# Editing a minibinder against a Balneolaceae peroxiredoxin

The target was a peroxiredoxin from the Balneolaceae, possibly a single domain of the full protein. Peroxiredoxins are enzymes that reduce peroxides using a reactive cysteine.

Target sequence: MSMNKGDRAPEFQLTDTNGDKVTLKEIQAQGQGDTILLFFPLAFSGVCTKEMCTVRDNMKLYNAFKATITAISVDSFFTLKEFKKANNINFTLLSDFNREASKTYGVLYEDYFGMKGVSKRSAFIISPEGKIKYAEVLEDSGQQPDFKAIQNILSGK

The starting design, an 86-residue minibinder: GKMEEKLKELYKKAAKEAGKDADPLMEFFEAVYKYLEELSKDPKKQIELLEFTVELIKNVKSKWPEEMKEDMIFNFEYMIENLKKR

Backbone model:
Amino acid sequence: MSMNKGDRAPEFQLTDTNGDKVTLKEIQAQGQGDTILLFFPLAFSGVCTKEMCTVRDNMKLYNAFKATITAISVDSFFTLKEFKKANNINFTLLSDFNREASKTYGVLYEDYFGMKGVSKRSAFIISPEGKIKYAEVLEDSGQQPDFKAIQNILSGK
Amino acid sequence: GKMEEKLKELYKKAAKEAGKDADPLMEFFEAVYKYLEELSKDPKKQIELLEFTVELIKNVKSKWPEEMKEDMIFNFEYMIENLKKR
């Protein structure tokens, strides 16, 4: 079952694009406000590319909210490193290669074009206290998260 | 060259396993990104490899839905555009 508003955000330790292990607490410590976790299916998808580039292009807004953005997929950290470089991504990407965070957040597809172990596109907002303020899990891999709703929550409205 | 021949081999394997096993497709994409890293000092060769990759996806038959193939092609074409802007 996926995470809901009010739940404690599950802790994780994932690999960043430098090959370093990074925890949720360490990511939260990078900022002074909310943390946004964006799970996405796979880096080779144009839909994922559009999503990440949309976030990249709005980083001034997220920085103004003092929010920390992190995106997560099951791709290897090497694949995510190249994906980040190729698209000039300016925020943290984490490899959930062993599907541990995707399982605990409840975002794995049972079947994604014949594949298992691929994460649903999803967005979670986590307070500095570690509680989930927003949870959106998309069954249709072609759809984008509701960024207007996300930005409204970040603004405190 | 050697990179193109390897990518062709990997993509044909992935296309043969379409709808059965995802691991060959993930291996193919990891190889593309690995070669782009190896070519990091030569954007012209990176673009040539990506163009080869797009043509490979267009011309090798598979059971993947056309929407999935179009999405893969869009991803690599977007990367080509970004490289041309540098």
């Amino acid at each position: 079952m996926s995470m809901n508003k009010g739940d404690r955000a599950p802790e994780f330790q994932l690999t960043d694009t430098n090959g370093d292990k990074v925890t949720l607490k360490e990511i939260q410590a990078q900022g002074q406000g909310d943390t946004i976790l964006l799970f996405f299916p796979l880096a080779f998808s144009g839909v994922c590319t559009k999503e990440m580039c949309t976030v990249r292009d709005n980083m001034k807004l997220y920085n103004a909210f003092k929010a920390t953005i992190t995106a997560i997929s099951v791709d290897s950290f090497f694949t995510l490193k190249e994906f980040k470089k190729a698209n000039n991504i300016n925020f943290t990407l984490l490899s959930d290669f062993n599907r541990e965070a995707s399982k605990t957040y409840g975002v794995l597809y049972e079947d994604y074009f014949g594949m298992k172990g691929v994460s649903k596109r999803s967005a979670f907002i986590i307070s500095p206290e570690g509680k989930i303020k927003y949870a959106e899990v998309l069954e249709d891999s072609g759809q984008q998260p509701d960024f207007k709703a996300i930005q409204n929550i970040l603004s405190g409205k | 060259g050697k990179m193109e021949e390897k990518l062709k081999e990997l993509y044909k394997k992935a296309a043969k396993e379409a709808g059965k096993d995802a691991d060959p497709l993930m291996e193919f994409f990891e190889a593309v990104y690995k070669y782009l890293e190896e070519l990091s000092k030569d954007p012209k060769k990176q673009i040539e490899l990506l163009e080869f990759t797009v043509e490979l996806i267009k011309n090798v038959k598979s059971k993947w839905p056309e929407e999935m193939k179009e999405d893969m092609i869009f991803n690599f074409e977007y990367m080509i555009e970004n490289l041309k802007k540098r």

The site on the target combined helices and loops. It included much of the stretch from Leu42 to Lys50, a region from Val74 to Asn87, the nearby Phe97 and Arg99, and a loop carrying Tyr112, Phe113, Met115 and Lys116.

Every effect described here came from comparing computationally predicted interfaces, so neither the structures nor the outcomes were measured.

## 1. Asn75Gln

Asn75Gln, in the binder's fourth helix, was predicted to be damaging relative to the starting design. Glutamine kept the amide and set it one carbon farther from the backbone. Neither design could be placed on the target with confidence, so no contacts explained the difference. Asn75 stayed.

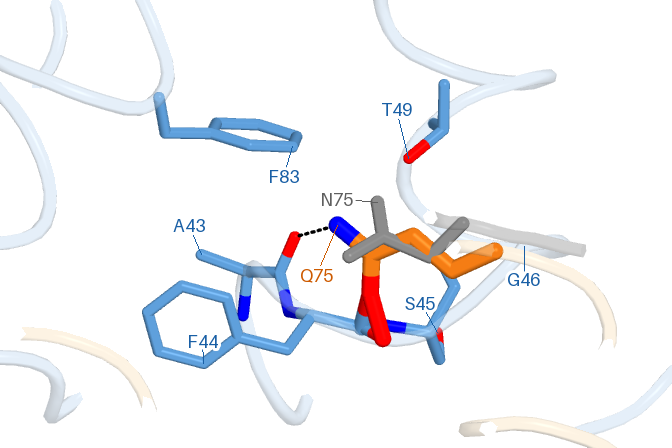
Asn75Gln, with the old side chain in gray, the new one in orange, and target residues including Phe44, Ser45 and Thr49 in blue. Only one of the repeated predictions is pictured each time, with dashes for its possible hydrogen bonds; the discussion ignores those that don't recur across predictions.

## 2. Met68Phe

With Met68Phe, also in helix 4, the variant was expected to be a stronger binder than the starting design. A credible binding arrangement now emerged, in which Phe68 nestled against the target's Tyr112, Phe113 and Met115. A rigid aromatic ring probably suited this cluster of rings and sulfur better than flexible methionine had. This became the best design so far.

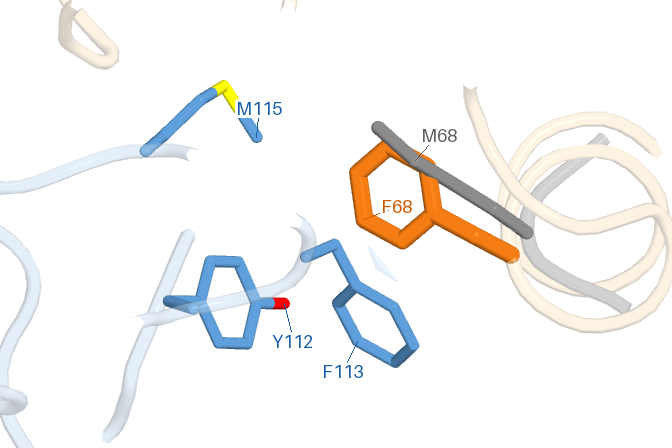
Met68Phe with the target's Tyr112, Phe113 and Met115.

## 3. Glu30Phe

Glu30Phe, in helix 2, was predicted to be severely damaging. Glu30 had formed a hydrogen bond to the target's Ser76, and after the edit the binder had no reliable placement. Phenylalanine could not replace that bond, and its bulk may have fitted poorly beside a small polar residue. The edit was dropped.

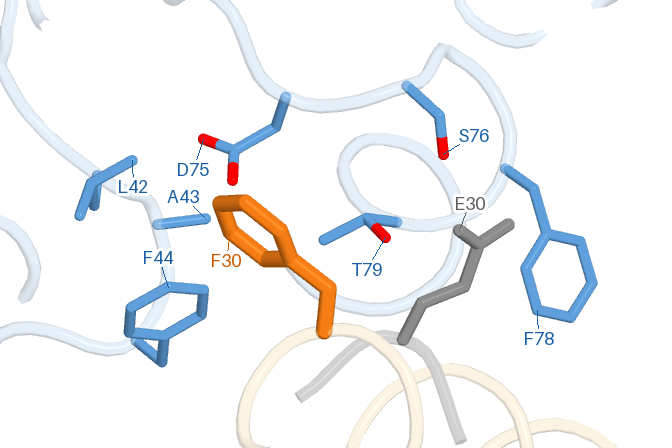
Glu30Phe laid onto the earlier design's pose, with target residues including Ser76, Phe78 and Thr79.

## 4. Ala22Asp, Tyr33Met and Lys34Val

A much weaker binder was expected when Ala22Asp, Tyr33Met and Lys34Val were combined in helix 2. Ala22 had rested against the target's Met115 and shared a backbone hydrogen bond with Lys116. Farther along, Tyr33 had lain against the target's Thr79 and Glu82, and Lys34 against Phe78. The variant's position became uncertain, and this comparison alone could not divide the blame. None of the edits was kept.

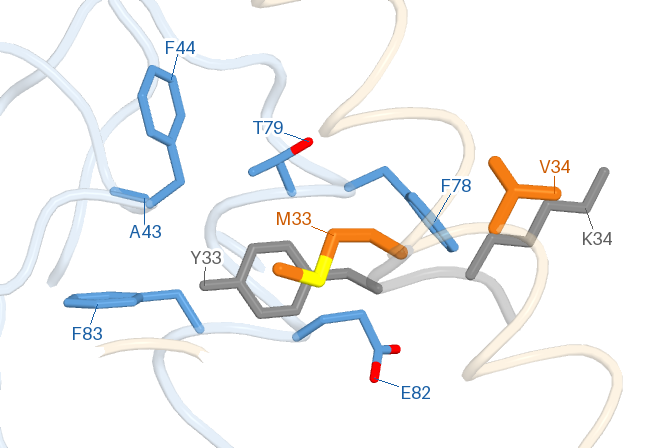
Tyr33Met and Lys34Val with target residues including Phe78, Thr79 and Glu82.

## 5. Ala22Asp

Made alone, Ala22Asp was predicted to be highly damaging. It was enough to leave the binder without a dependable placement, so the effects of Tyr33Met and Lys34Val remained unknown. Alanine's small methyl group had probably let the binder's backbone approach the target's Lys116, whereas aspartate would have brought extra bulk and a charge beside the nonpolar Met115. Ala22 was retained.

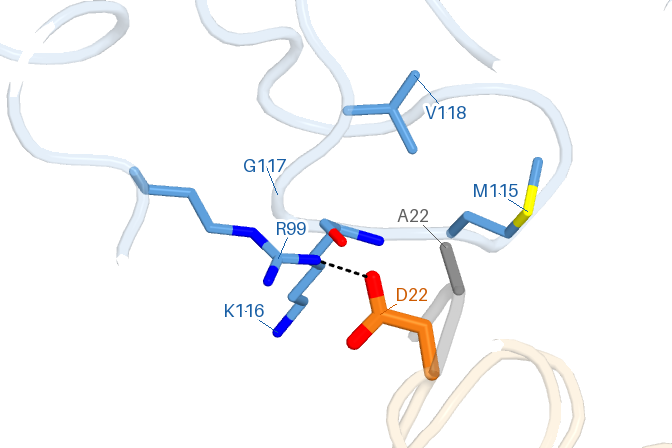
Ala22Asp with target residues including Arg99, Met115 and Lys116.

## 6. Tyr78Lys

Tyr78Lys, in helix 4, was predicted to be highly advantageous. Tyr78 had pressed against the target's Thr49 and Cys53, while lysine only grazed those residues and Asn87. Elsewhere, the binder's Lys20 gained a backbone hydrogen bond with the target's Lys116, and the binder's Asn75 bonded to the backbone of Ala43 while losing its packing against Phe44. The binder's Glu37 also lost its packing against the target's Glu82.

Lysine's own faint contacts did not explain so large a gain. Replacing the broad ring with a slender, flexible chain may have let the whole binder settle differently. The edit joined Met68Phe in the best design so far.

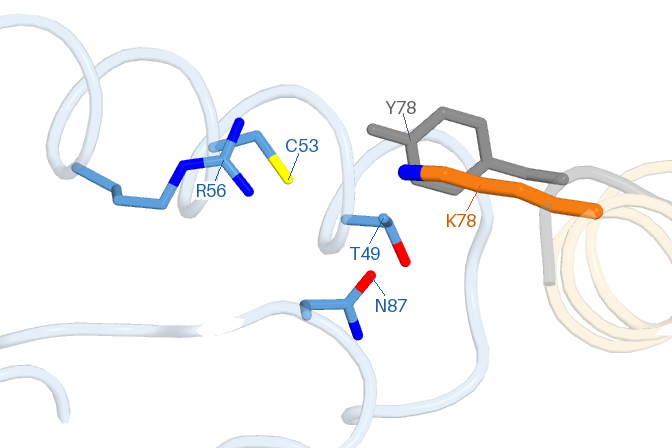
Tyr78Lys with the target's Thr49, Cys53, Arg56 and Asn87.

## 7. Tyr33Arg, Met72Leu and Phe74Glu

The variant carrying Tyr33Arg, Met72Leu and Phe74Glu was expected to be a far weaker binder. In helix 2, Tyr33 had leaned on the target's Glu82. In helix 4, Met72 had brushed the target's Phe44, and Phe74 had covered Gly46. No trustworthy arrangement remained afterward. Exchanging aromatic rings for charged groups may have cost useful packing, but no edit was isolated, and all were discarded.

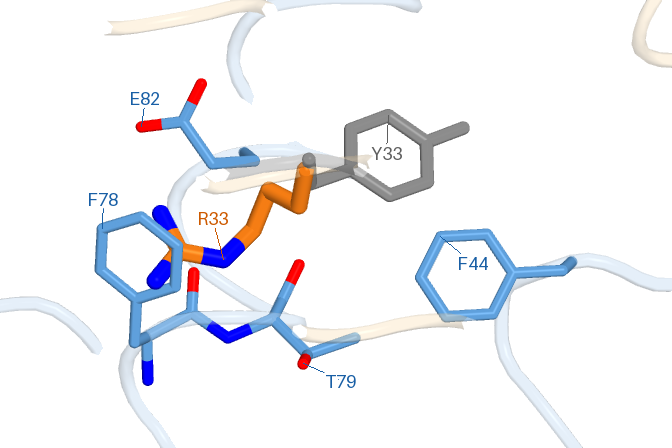
Tyr33Arg superimposed on the earlier design's pose, with the target's Phe44, Phe78, Thr79 and Glu82.

## 8. Ala18Thr, Asp21Asn and Lys78Ala

Together, Ala18Thr, Asp21Asn and Lys78Ala were predicted to be very damaging. In the loop before helix 2, Ala18 had skimmed the target's Phe113, Gly114 and Met115, and Asp21 had lain against Lys116. The binder's Lys78 had made only light contact with the target's Thr49 and Asn87. The variant could not be positioned reliably. Crowding at position 18 or loss of the negative charge near Lys116 might have contributed, but the cause was unresolved and the edits were set aside.

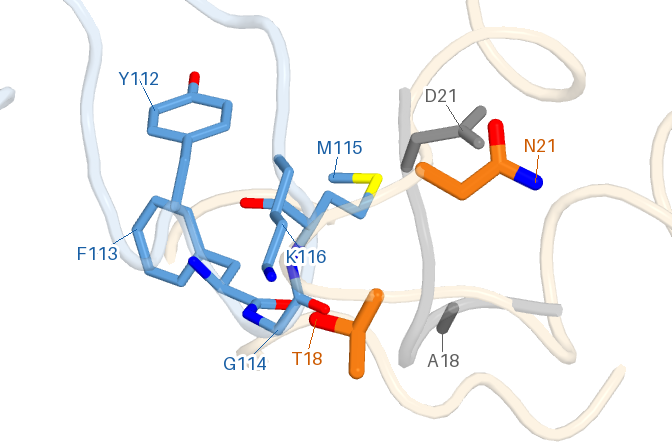
Asp21Asn and Ala18Thr laid onto the earlier design's pose, with target residues Tyr112 through Lys116.

## 9. Phe68Val

Phe68Val was expected to give a much weaker binder. The ring that had met the target's Tyr112, Phe113 and Met115 was gone, as was any well-defined placement. Valine was hydrophobic too, but probably too short to reach across this patch. Taken with the original methionine, it suggested that shape mattered here as well as hydrophobicity. Phe68 stayed.

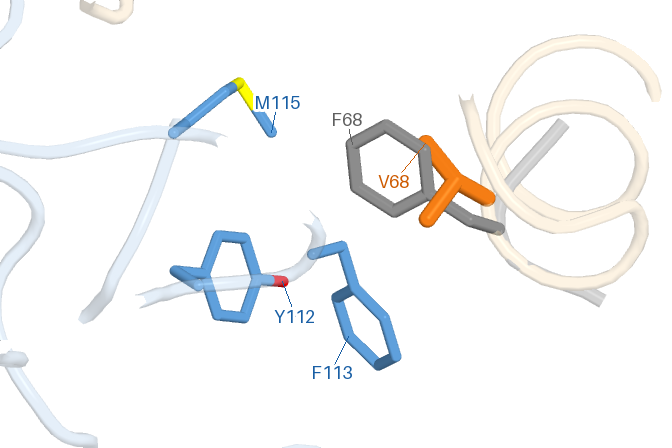
Phe68Val with the target's Tyr112, Phe113 and Met115.

## 10. Asp23Gly, Glu30Gly and Phe68Tyr

Combining Asp23Gly, Glu30Gly and Phe68Tyr was predicted to be severely damaging. Asp23 had formed a salt bridge with the target's Arg99, Glu30 had bonded to Ser76, and Phe68 had occupied the patch around Phe113. The modelled complex now became unreliable. The glycines removed those polar side chains and may have loosened helix 2, while tyrosine added a hydroxyl at a largely nonpolar contact. Any of these could have mattered, and none was carried forward.

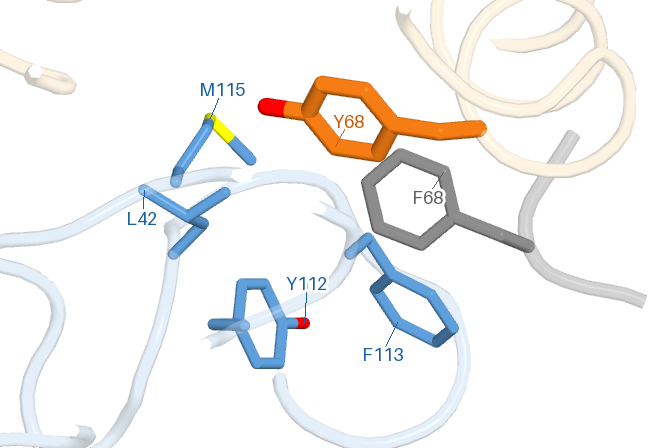
Phe68Tyr with the target's Leu42, Tyr112, Phe113 and Met115.

## 11. Phe74Tyr

Phe74Tyr, in helix 4, was predicted to be advantageous. Phenylalanine had rested on the target's Gly46, and tyrosine kept that contact while also reaching Thr49 and Lys50. Glycine leaves room for a ring to lie close to the backbone, and the added hydroxyl plausibly extended the fit toward more polar neighbors, although no hydrogen bond appeared. The variant became the best design so far.

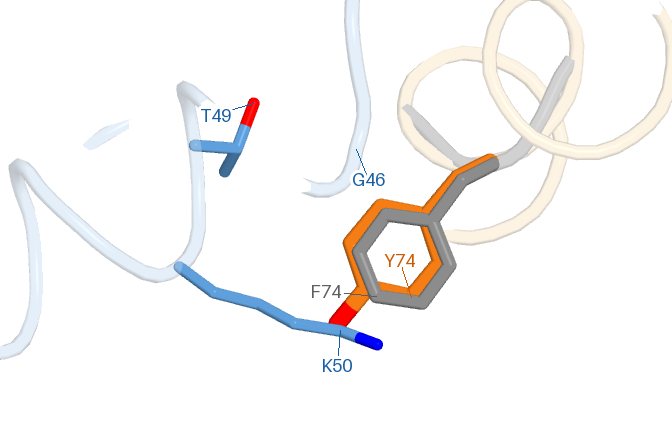
Phe74Tyr with the target's Gly46, Thr49 and Lys50.

## 12. Leu25Met, Asp71Glu and Met72Arg

A far weaker binder was expected from Leu25Met, Asp71Glu and Met72Arg. Leu25, in helix 2, had touched the target's Phe44 and Met115, and Met72 had also sat against Phe44. Asp71, in helix 4, had hydrogen-bonded to the target's Ser45 and to the backbone of Gly46 and Val47, at the start of a helix, where exposed amide groups commonly welcome a carboxylate.

The variant had no convincing placement and was rejected. The longer glutamate may have overshot that network, or arginine may have suited Phe44 less well than methionine, but the edits were not separated.

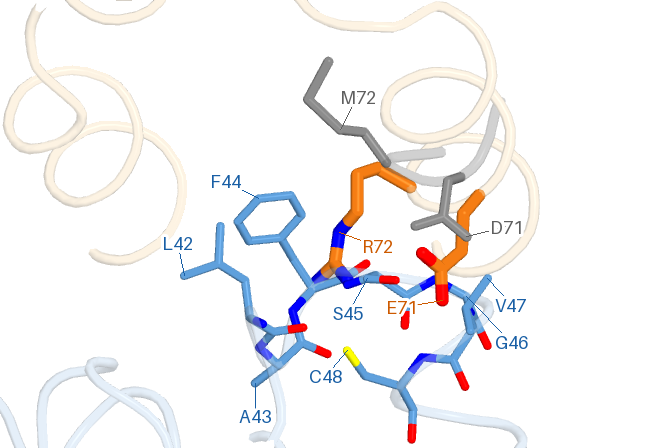
Asp71Glu and Met72Arg overlaid on the earlier design's pose, with target residues including Phe44, Ser45, Gly46 and Val47.

## 13. Glu30Asp, Glu37Val and Lys78Arg

As a group, Glu30Asp, Glu37Val and Lys78Arg were predicted to be advantageous. Asp30 kept the hydrogen bond to the target's Ser76 and added another to Thr79. Glu37, in helix 2, had formed a salt bridge with the target's Lys85 but sat near the like-charged Glu82. Valine gave up both the attraction and the repulsion, and lay against Glu82. Arg78 hydrogen-bonded to the target's Asn87, which lysine had only grazed. Each change was plausibly useful, though none could be credited alone, and all were carried forward.

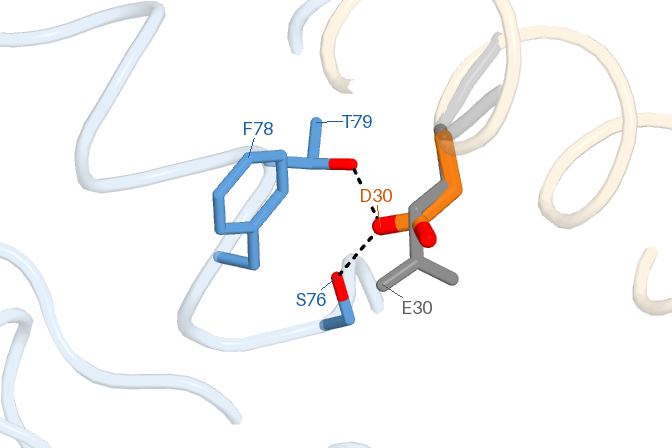
Glu30Asp with the target's Ser76, Phe78 and Thr79.

## 14. Leu25Tyr, Asp30Asn and Tyr74Leu

With Leu25Tyr, Asp30Asn and Tyr74Leu, the variant was expected to be a much weaker binder. Leu25 had fitted against the target's Phe44 and Met115, Asp30 had bonded to Ser76 and Thr79, and Tyr74 had lain along Gly46 and Lys50. The new arrangement was too uncertain to read. Crowding at position 25, poorer hydrogen bonding at 30 and loss of the ring at 74 were all possible causes. The best design so far was unchanged.

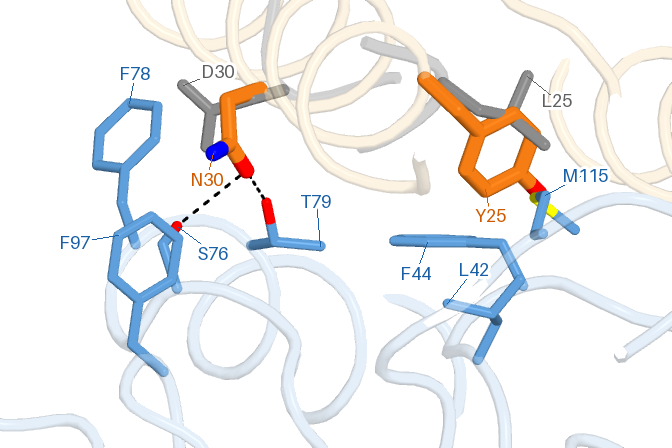
Asp30Asn and Leu25Tyr with target residues including Phe44, Ser76, Thr79 and Met115.

## 15. Ala22Ser, Met26Arg and Arg78Tyr

Ala22Ser, Met26Arg and Arg78Tyr were jointly predicted to be highly damaging. Ser22 kept the backbone bond with the target's Lys116 and added bonds to Arg99 and the Gly117 backbone, but lost contact with Met115. Met26, in helix 2, had nestled among the target's Leu42, Val74, Phe97 and Arg99. Arginine still lay against Val74 and Phe97 and bonded to their backbones, but lost Leu42 and put a positive charge near Arg99. Tyr78 merely brushed the target's Asn87, giving up the hydrogen bond.

Packing against the target's Phe44 also shifted from the binder's Leu25, Phe68 and Met72 to Tyr33 and Asn75. The new hydrogen bonds apparently could not offset the charge repulsion and lost contacts, although no single edit could be blamed. The variant was discarded.

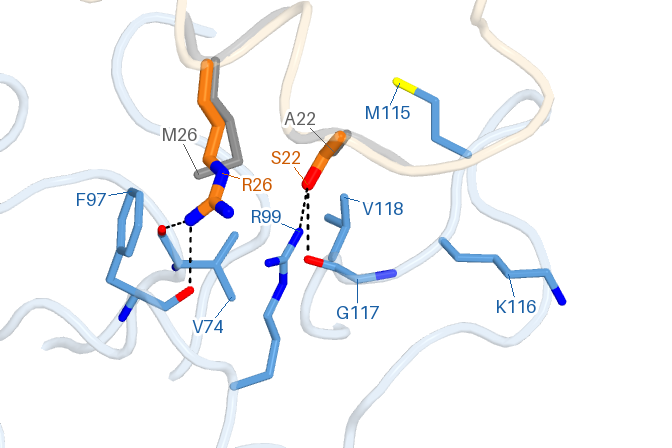
Met26Arg and Ala22Ser with target residues including Val74, Phe97, Arg99 and Lys116.

## The final design and what this target wants

The best design overall was variant 13, which was expected to be a far stronger binder than the starting design. It differed from the start by Glu30Asp, Glu37Val, Met68Phe, Phe74Tyr and Tyr78Arg.

Final sequence: GKMEEKLKELYKKAAKEAGKDADPLMEFFDAVYKYLVELSKDPKKQIELLEFTVELIKNVKSKWPEEFKEDMIYNFERMIENLKKR

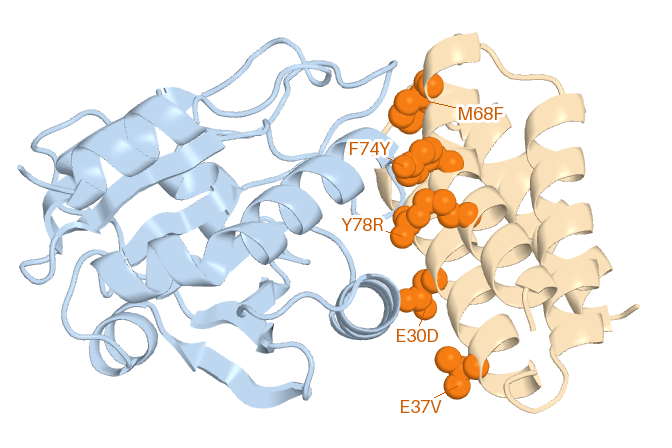
The whole final complex, with the target in pale blue, the binder in pale orange, and side chains that differ from the start as orange spheres.

The predictions favored a hydrophobic center built from binder helices 2 and 4. Phenylalanine at 68 covered the target's Phe44, Tyr112, Phe113 and Met115, and alanine at 22 sat where the backbones met at Lys116. Single edits supported both choices. On the evidence of contacts, the binder's Leu25, Phe29 and Met72 supplied nonpolar surface for the target's Phe44, as Met26 did for Leu42, Val74 and Phe97, and Trp64 and Pro65 did for Phe113.

Around that center, the predictions favored closely matched polar groups on the binder: Asp23 for the target's Arg99, Asp30 for Ser76 and Thr79, Asp71 for Ser45 through Val47, and Asn75 for Thr49 and the Phe44 backbone. They also preferred tyrosine at 74 and a long, positively charged side chain at 78. Support for the aspartates, Val37 and Arg78 came only from contacts and grouped edits.

The clearest things to avoid in the binder, according to the predictions, were aspartate at 22, phenylalanine at 30, valine or methionine at 68, and tyrosine at 78. More tentatively, they argued against glycines in helix 2 and against placing like charges beside the target's Arg99 or Glu82.